# Side-chain swaps in a nanobody against a four-helix bundle copper-binding protein

A glutamate juts from a helix of the target, a four-helix bundle copper-binding protein from Pseudomonadota, beside a nonpolar patch of valine, leucine and tyrosine. The starting nanobody reaches it with both CDR1 and CDR3, while CDR2 rests on the patch.

Target sequence: MPGVRQTAALQGCIVDCLECYSLCKQEAMNRCLEAGGPHVRPDHFRLMDDCAGICRTAADFMLSSSSFYPKVCAVCAEICDACAQSCEDIGGMDDCARACRGCAQSCRRLELPPSRGQRFG

Starting nanobody: QVQLVESGGGMVQPGGSLRLSCAASGFTGGISLESWVRRAPGKGPEWVSYIIDGFGLFDYADSVKGRFTISRDNAKNTLYLQMNSLKPEDTALYYCARHPSRGRDPGLEIWGQGTQVTVSS

Computed backbone of the complex, before any changes:
Amino acid sequence: MPGVRQTAALQGCIVDCLECYSLCKQEAMNRCLEAGGPHVRPDHFRLMDDCAGICRTAADFMLSSSSFYPKVCAVCAEICDACAQSCEDIGGMDDCARACRGCAQSCRRLELPPSRGQRFG
Amino acid sequence: QVQLVESGGGMVQPGGSLRLSCAASGFTGGISLESWVRRAPGKGPEWVSYIIDGFGLFDYADSVKGRFTISRDNAKNTLYLQMNSLKPEDTALYYCARHPSRGRDPGLEIWGQGTQVTVSS
């Protein structure tokens, strides 16, 4: 039932990306920095930073109706899965891992071009 | 369970005003995209407005810009649509919709039952 400008799948992905961005940024800059140790290991910390950045960018592209958003969503899904795995391996980051997994799932639904009967824009 | 309930519809003369309300319950918090959609008699759904609380993001359909204002009361978890300078073509059943983030809620779009707005002499 969503209207002519945005679909339910697109709206859901935007929301999931903004949630994931917020949680990854907050966790990296507060919890991870304060905890130290494995939480600030370069591979984990870079994934957290990468995930926050790509999620905000994907949301921007979708909000602007960019024809490139499916490619950005594809990259976003990959990074979100990697970040979620890293959060799961460390433990104690359940909210962030869950948000990353949900965002990856939503982004994968949009990484393929829309069908010919469903146009954006 | 999650629920949206619209109210505030009614009959009004051209040039009049109405304020629609959409009370939300059962949501766990987190980021959501909230919107108003209307369905005129014999026509398909038309997107009216959206807001993403916390990010300062909102927009309106061209047909209502300058006349309608979307807003939220966070304490009451209620979405509003202030409709001014109403025209006969604004006659429709108005629905609110909410797309919560997948990381906090089911990630399914939730719709209210709608509230009727009738603009006529």

All structures and binding effects here are computed rather than measured. Numbering is sequential along each chain, not by an antibody scheme. Each design modifies the best one so far, called the reference, and replaces it only if predicted to be better.

## Design 1: S32->T and G103->Q

Binder S32 (CDR1) grazes target V15, and binder G103 (CDR3) grazes target D16 and R98. With both swaps in place, predicted engagement is worse than for the reference. No reliable pose emerges to show which larger side chain is responsible.

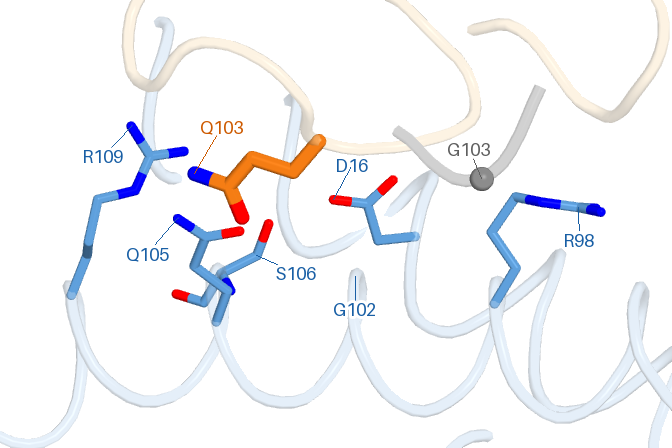
G103->Q overlaid on the reference pose, with the old residue gray, the new one orange and target residues, including D16 and R98, blue. These views use one predicted model apiece and draw its polar contacts as dashes; the text counts only contacts that most of the models share.

## Design 2: Y50->F and P100->Y

Binder Y50 (CDR2) lightly touches target L63, as binder P100 (CDR3) does target V15 and D16. With these swaps, the nanobody is expected to bind less avidly. Its placement is uncertain, and either the lost hydroxyl or an altered CDR3 shape could be the cause.

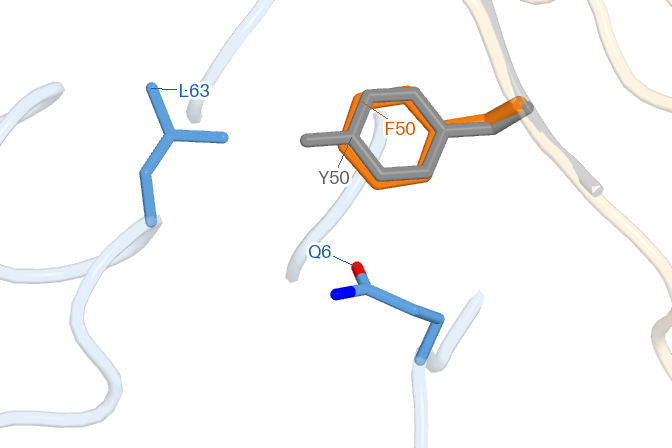
Y50->F beside target Q6 and L63.

## Design 3: S101->P

Binder S101 (CDR3) rests against target E19. As far as predicted binding goes, the swap is about neutral, and it is not kept. Proline reaches target V15 as well as E19, but binder R104 stops packing against E19, so gain and loss may cancel.

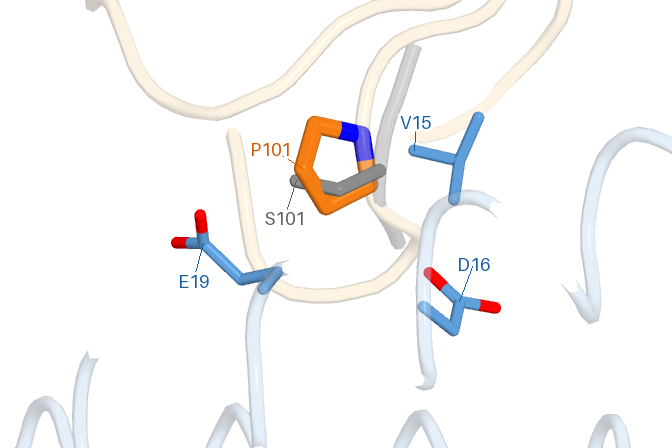
S101->P with target V15, D16 and E19.

## Design 4: S32->F and F55->I

Binder S32 skims target V15, while binder F55 (CDR2) lies against target L18 and Y21. In summary, the pair is a large predicted setback. No dependable pose results, and this design alone cannot separate adding one ring from removing the other.

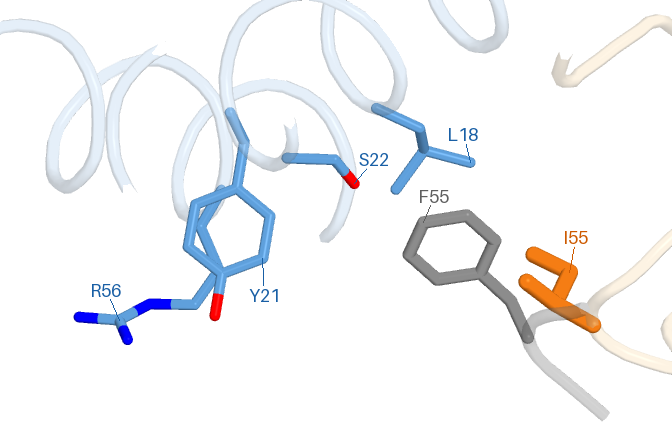
F55->I near target L18, Y21, S22 and R56.

## Design 5: I52->M and R102->T

Binder I52 (CDR2) contacts target L18. Binder R102 (CDR3) leans on target G102 and Q105, hydrogen-bonds to Q105 and, through its backbone, to D16, and sits near the like-charged target R109. In a word, the prediction is neutral, so neither swap is kept.

Methionine adds contact with target V15. Threonine retains the backbone bond and target G102, trading Q105 for hydrogen bonds to target D16 and S106. Binder S101 gains a hydrogen bond to target E19, while binder W47 and D59 lose their packing and salt bridge, respectively, with target R5. The new contacts and relieved repulsion may offset the losses.

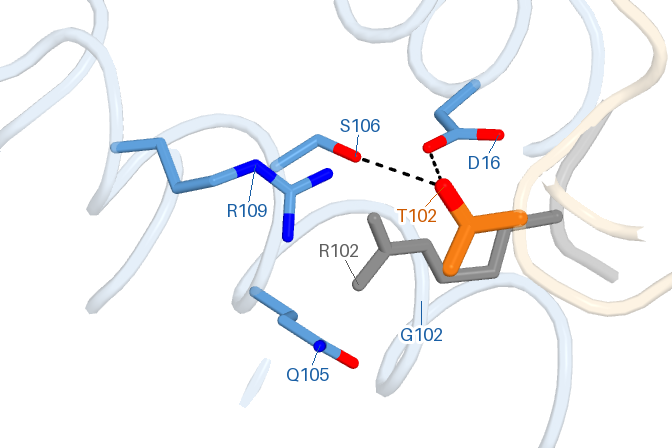
R102->T among target D16, G102, Q105, S106 and R109.

## Design 6: F55->I

Binder F55, the partner of target L18 and Y21, now changes alone. With isoleucine in place, modelled engagement is far worse than for the reference. No trustworthy pose is available, but a short, branched side chain probably cannot cover what the flat ring does.

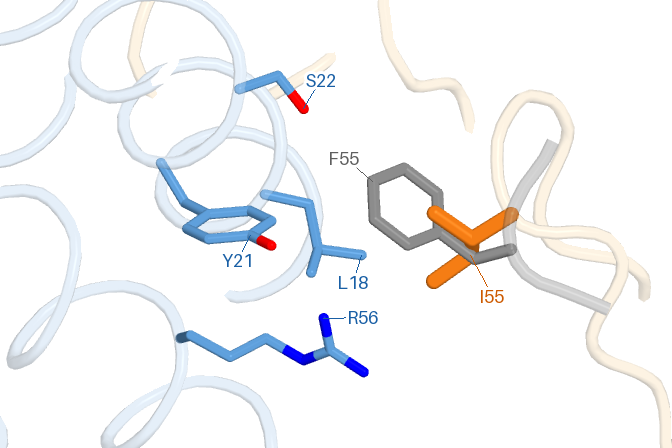
F55->I overlaid on the reference pose near target L18 and Y21.

## Design 7: F55->M

Flexible methionine replaces the same binder ring against target L18 and Y21. The nanobody is predicted to bind far less avidly. Its contacts cannot be assigned, though the result suggests that nonpolar character alone is insufficient here.

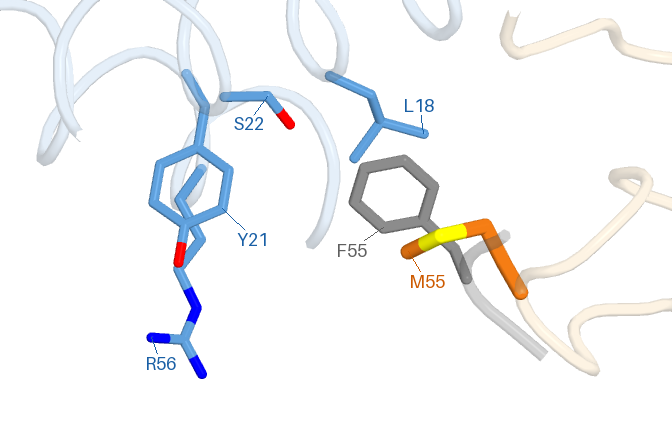
F55->M with target L18, Y21, S22 and R56.

## Design 8: I31->V

Binder I31 (CDR1) nestles among target V15, L18 and E19, with its backbone hydrogen-bonded to E19. For predicted binding, the swap is beneficial, and this design becomes the reference. Valine keeps all these contacts with one carbon fewer, while binder W47 and D59 release target R5. The contacts do not explain the gain, although the smaller side chain may fit more easily.

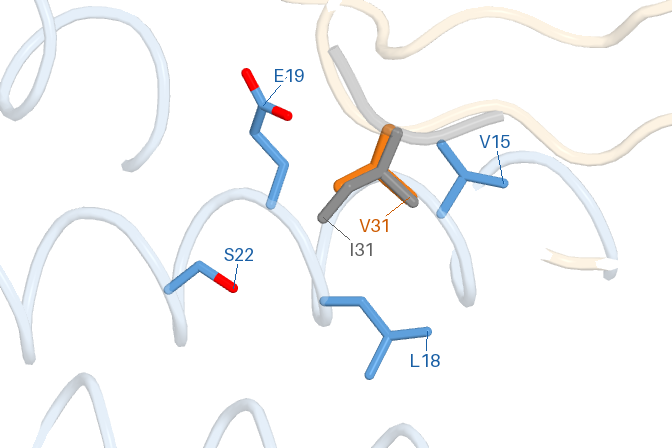
I31->V among target V15, L18, E19 and S22.

## Design 9: V31->R

The binder's new V31 sits against target V15, L18 and E19. Arginine here amounts to a large predicted setback, with no reliable pose. Although it could in principle pair with E19, its length and charge probably suit the two nonpolar neighbours poorly.

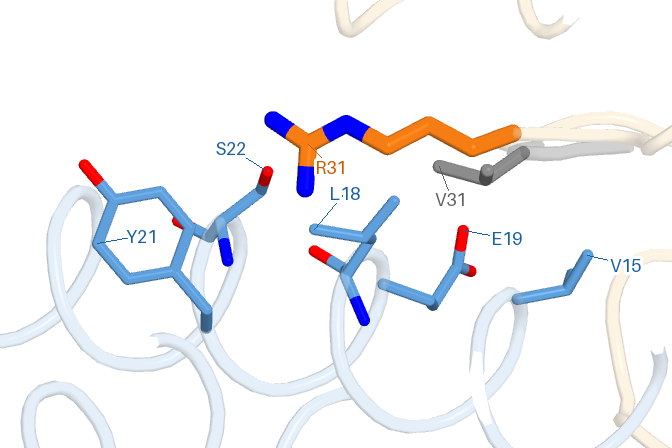
V31->R overlaid on the reference pose near target V15, L18 and E19.

## Design 10: G30->P

Binder G30 (CDR1) only brushes target E19. Put briefly, predicted binding is far worse. The pose is unresolved, but proline restricts the backbone and may distort the loop that presents binder V31.

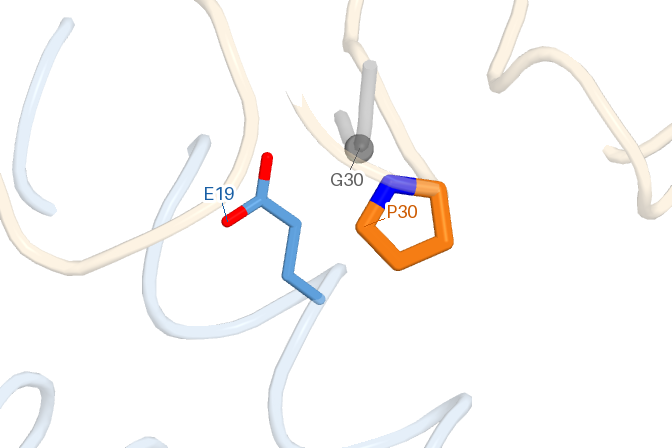
G30->P beside target E19.

## Design 11: R102->G and R104->Y

Binder R102 contacts target D16, G102 and Q105, while binder R104 (CDR3) lies against target E19 and forms a salt bridge with it. With both replaced, computed engagement is far worse than for the reference. No dependable pose shows whether a looser loop, the missing salt bridge or something else is responsible.

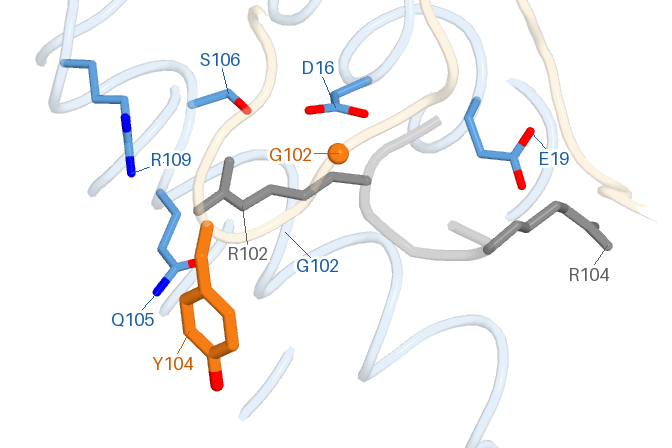
R102->G and R104->Y overlaid on the reference pose near target D16, E19 and Q105.

## Design 12: Y50->T

Binder Y50 makes only glancing contact with target L63. With threonine, the nanobody is expected to bind far less avidly and cannot be placed with confidence. So slight a contact does not explain the loss; the ring may support neighbouring binder residues.

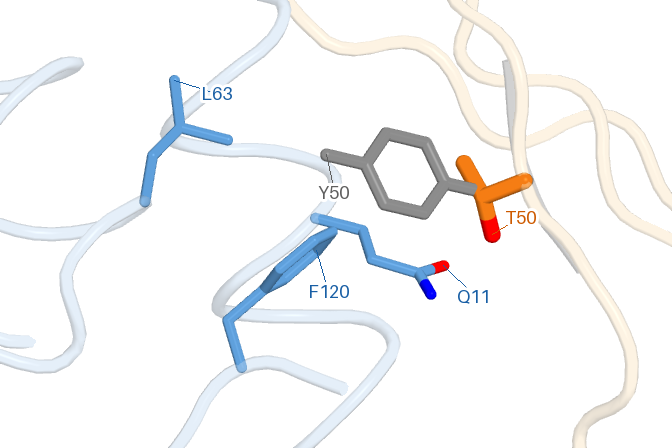
Y50->T overlaid on the reference pose near target Q11, L63 and F120.

## Design 13: V31->N

Asparagine replaces binder V31 against target V15, L18 and E19. As far as modelled binding goes, the swap is strongly detrimental. The new contacts are uncertain, but a polar amide probably matches the nonpolar patch poorly despite its modest size.

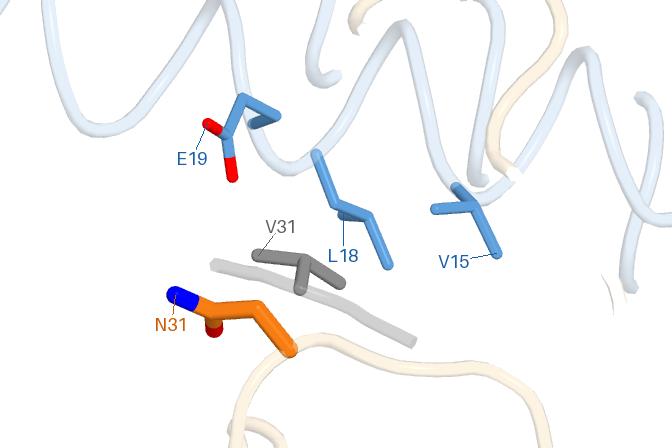
V31->N overlaid on the reference pose beside target V15, L18 and E19.

## Design 14: F55->T

Small, polar threonine takes the place of binder F55 against target L18 and Y21. The predicted result is a large setback, without a credible pose. As with isoleucine and methionine, loss of the broad aromatic surface is the likely reason.

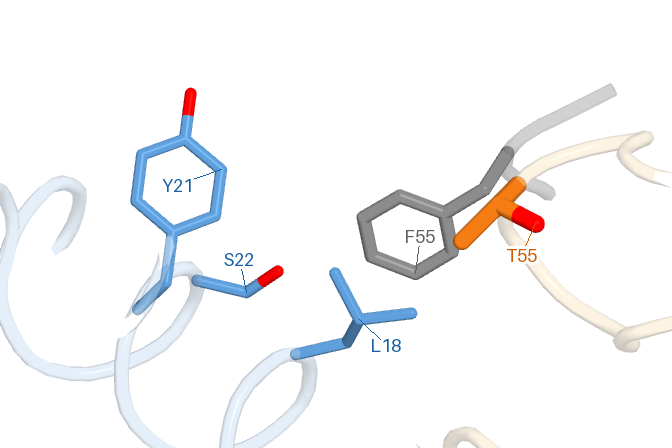
F55->T overlaid on the reference pose near target L18, Y21 and S22.

## Design 15: G30->N and I52->F

Binder G30 grazes target E19, and binder I52 presses against target L18. In short, the prediction is far worse, and the placement is uncertain. Losing glycine's flexibility or crowding L18 could explain this, but neither swap is tested alone.

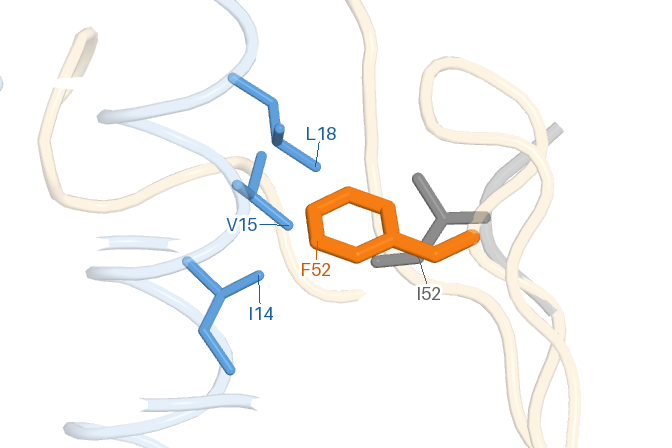
I52->F overlaid on the reference pose near target I14, V15 and L18.

## Design 16: S101->P and G103->Y

In CDR3, binder S101 rests on target E19, and binder G103 scarcely reaches target D16. With both swaps in place, predicted engagement is far better than for the reference, and both are kept.

Proline contacts target V15 and E19. Tyrosine lies against target E19, R98 and A99, hydrogen-bonds to E19 and makes a backbone hydrogen bond with R98, bridging two helices. Because S101->P alone is about neutral in the starting nanobody, tyrosine probably supplies much of the gain, although proline may help position it.

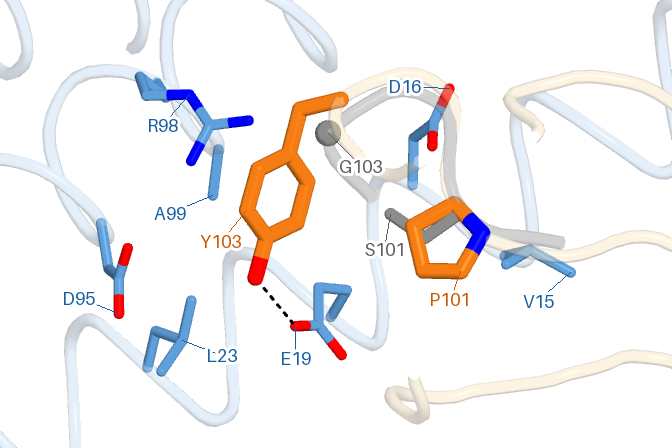
S101->P and G103->Y with target V15, D16, E19, R98 and A99.

## The design carrying I31->V, S101->P and G103->Y

Design 16 is the best overall, with a confidently modelled interface and far better predicted binding than the start.

Final nanobody: QVQLVESGGGMVQPGGSLRLSCAASGFTGGVSLESWVRRAPGKGPEWVSYIIDGFGLFDYADSVKGRFTISRDNAKNTLYLQMNSLKPEDTALYYCARHPPRYRDPGLEIWGQGTQVTVSS

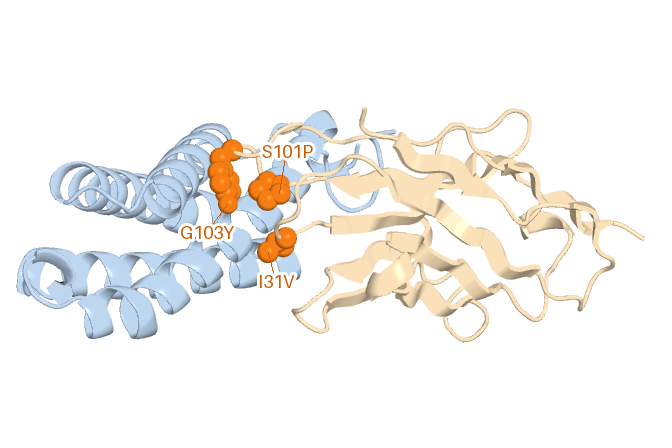
The whole final complex, with the target pale blue, the binder pale orange and the side chains from I31->V, S101->P and G103->Y as orange spheres.

## What this target wants from a binder

The predictions favor closely fitted nonpolar side chains over target V15, L18 and Y21: compact valine at binder position 31, isoleucine or possibly methionine at 52, and phenylalanine at 55. Alongside, binder Y50 and L57 cover target L63 in the final model, and binder L33 and H99 meet target Q11.

Around target E19, they favor a CDR3 that combines packing with polar bonds: proline at 101, tyrosine at 103 reaching target R98 and A99, and a salt-bridging arginine at 104, whose contribution is not isolated. Binder position 102 holds target D16 through its backbone with either arginine or threonine. The salt bridge to target R5 appears dispensable.

The predictions disfavor arginine or asparagine at binder position 31, proline at 30, threonine at 50 and nonaromatic replacements at 55. Larger residues at 32, tyrosine at 100 and phenylalanine at 52 appear only in unfavorable pairs, so the case against each is less certain.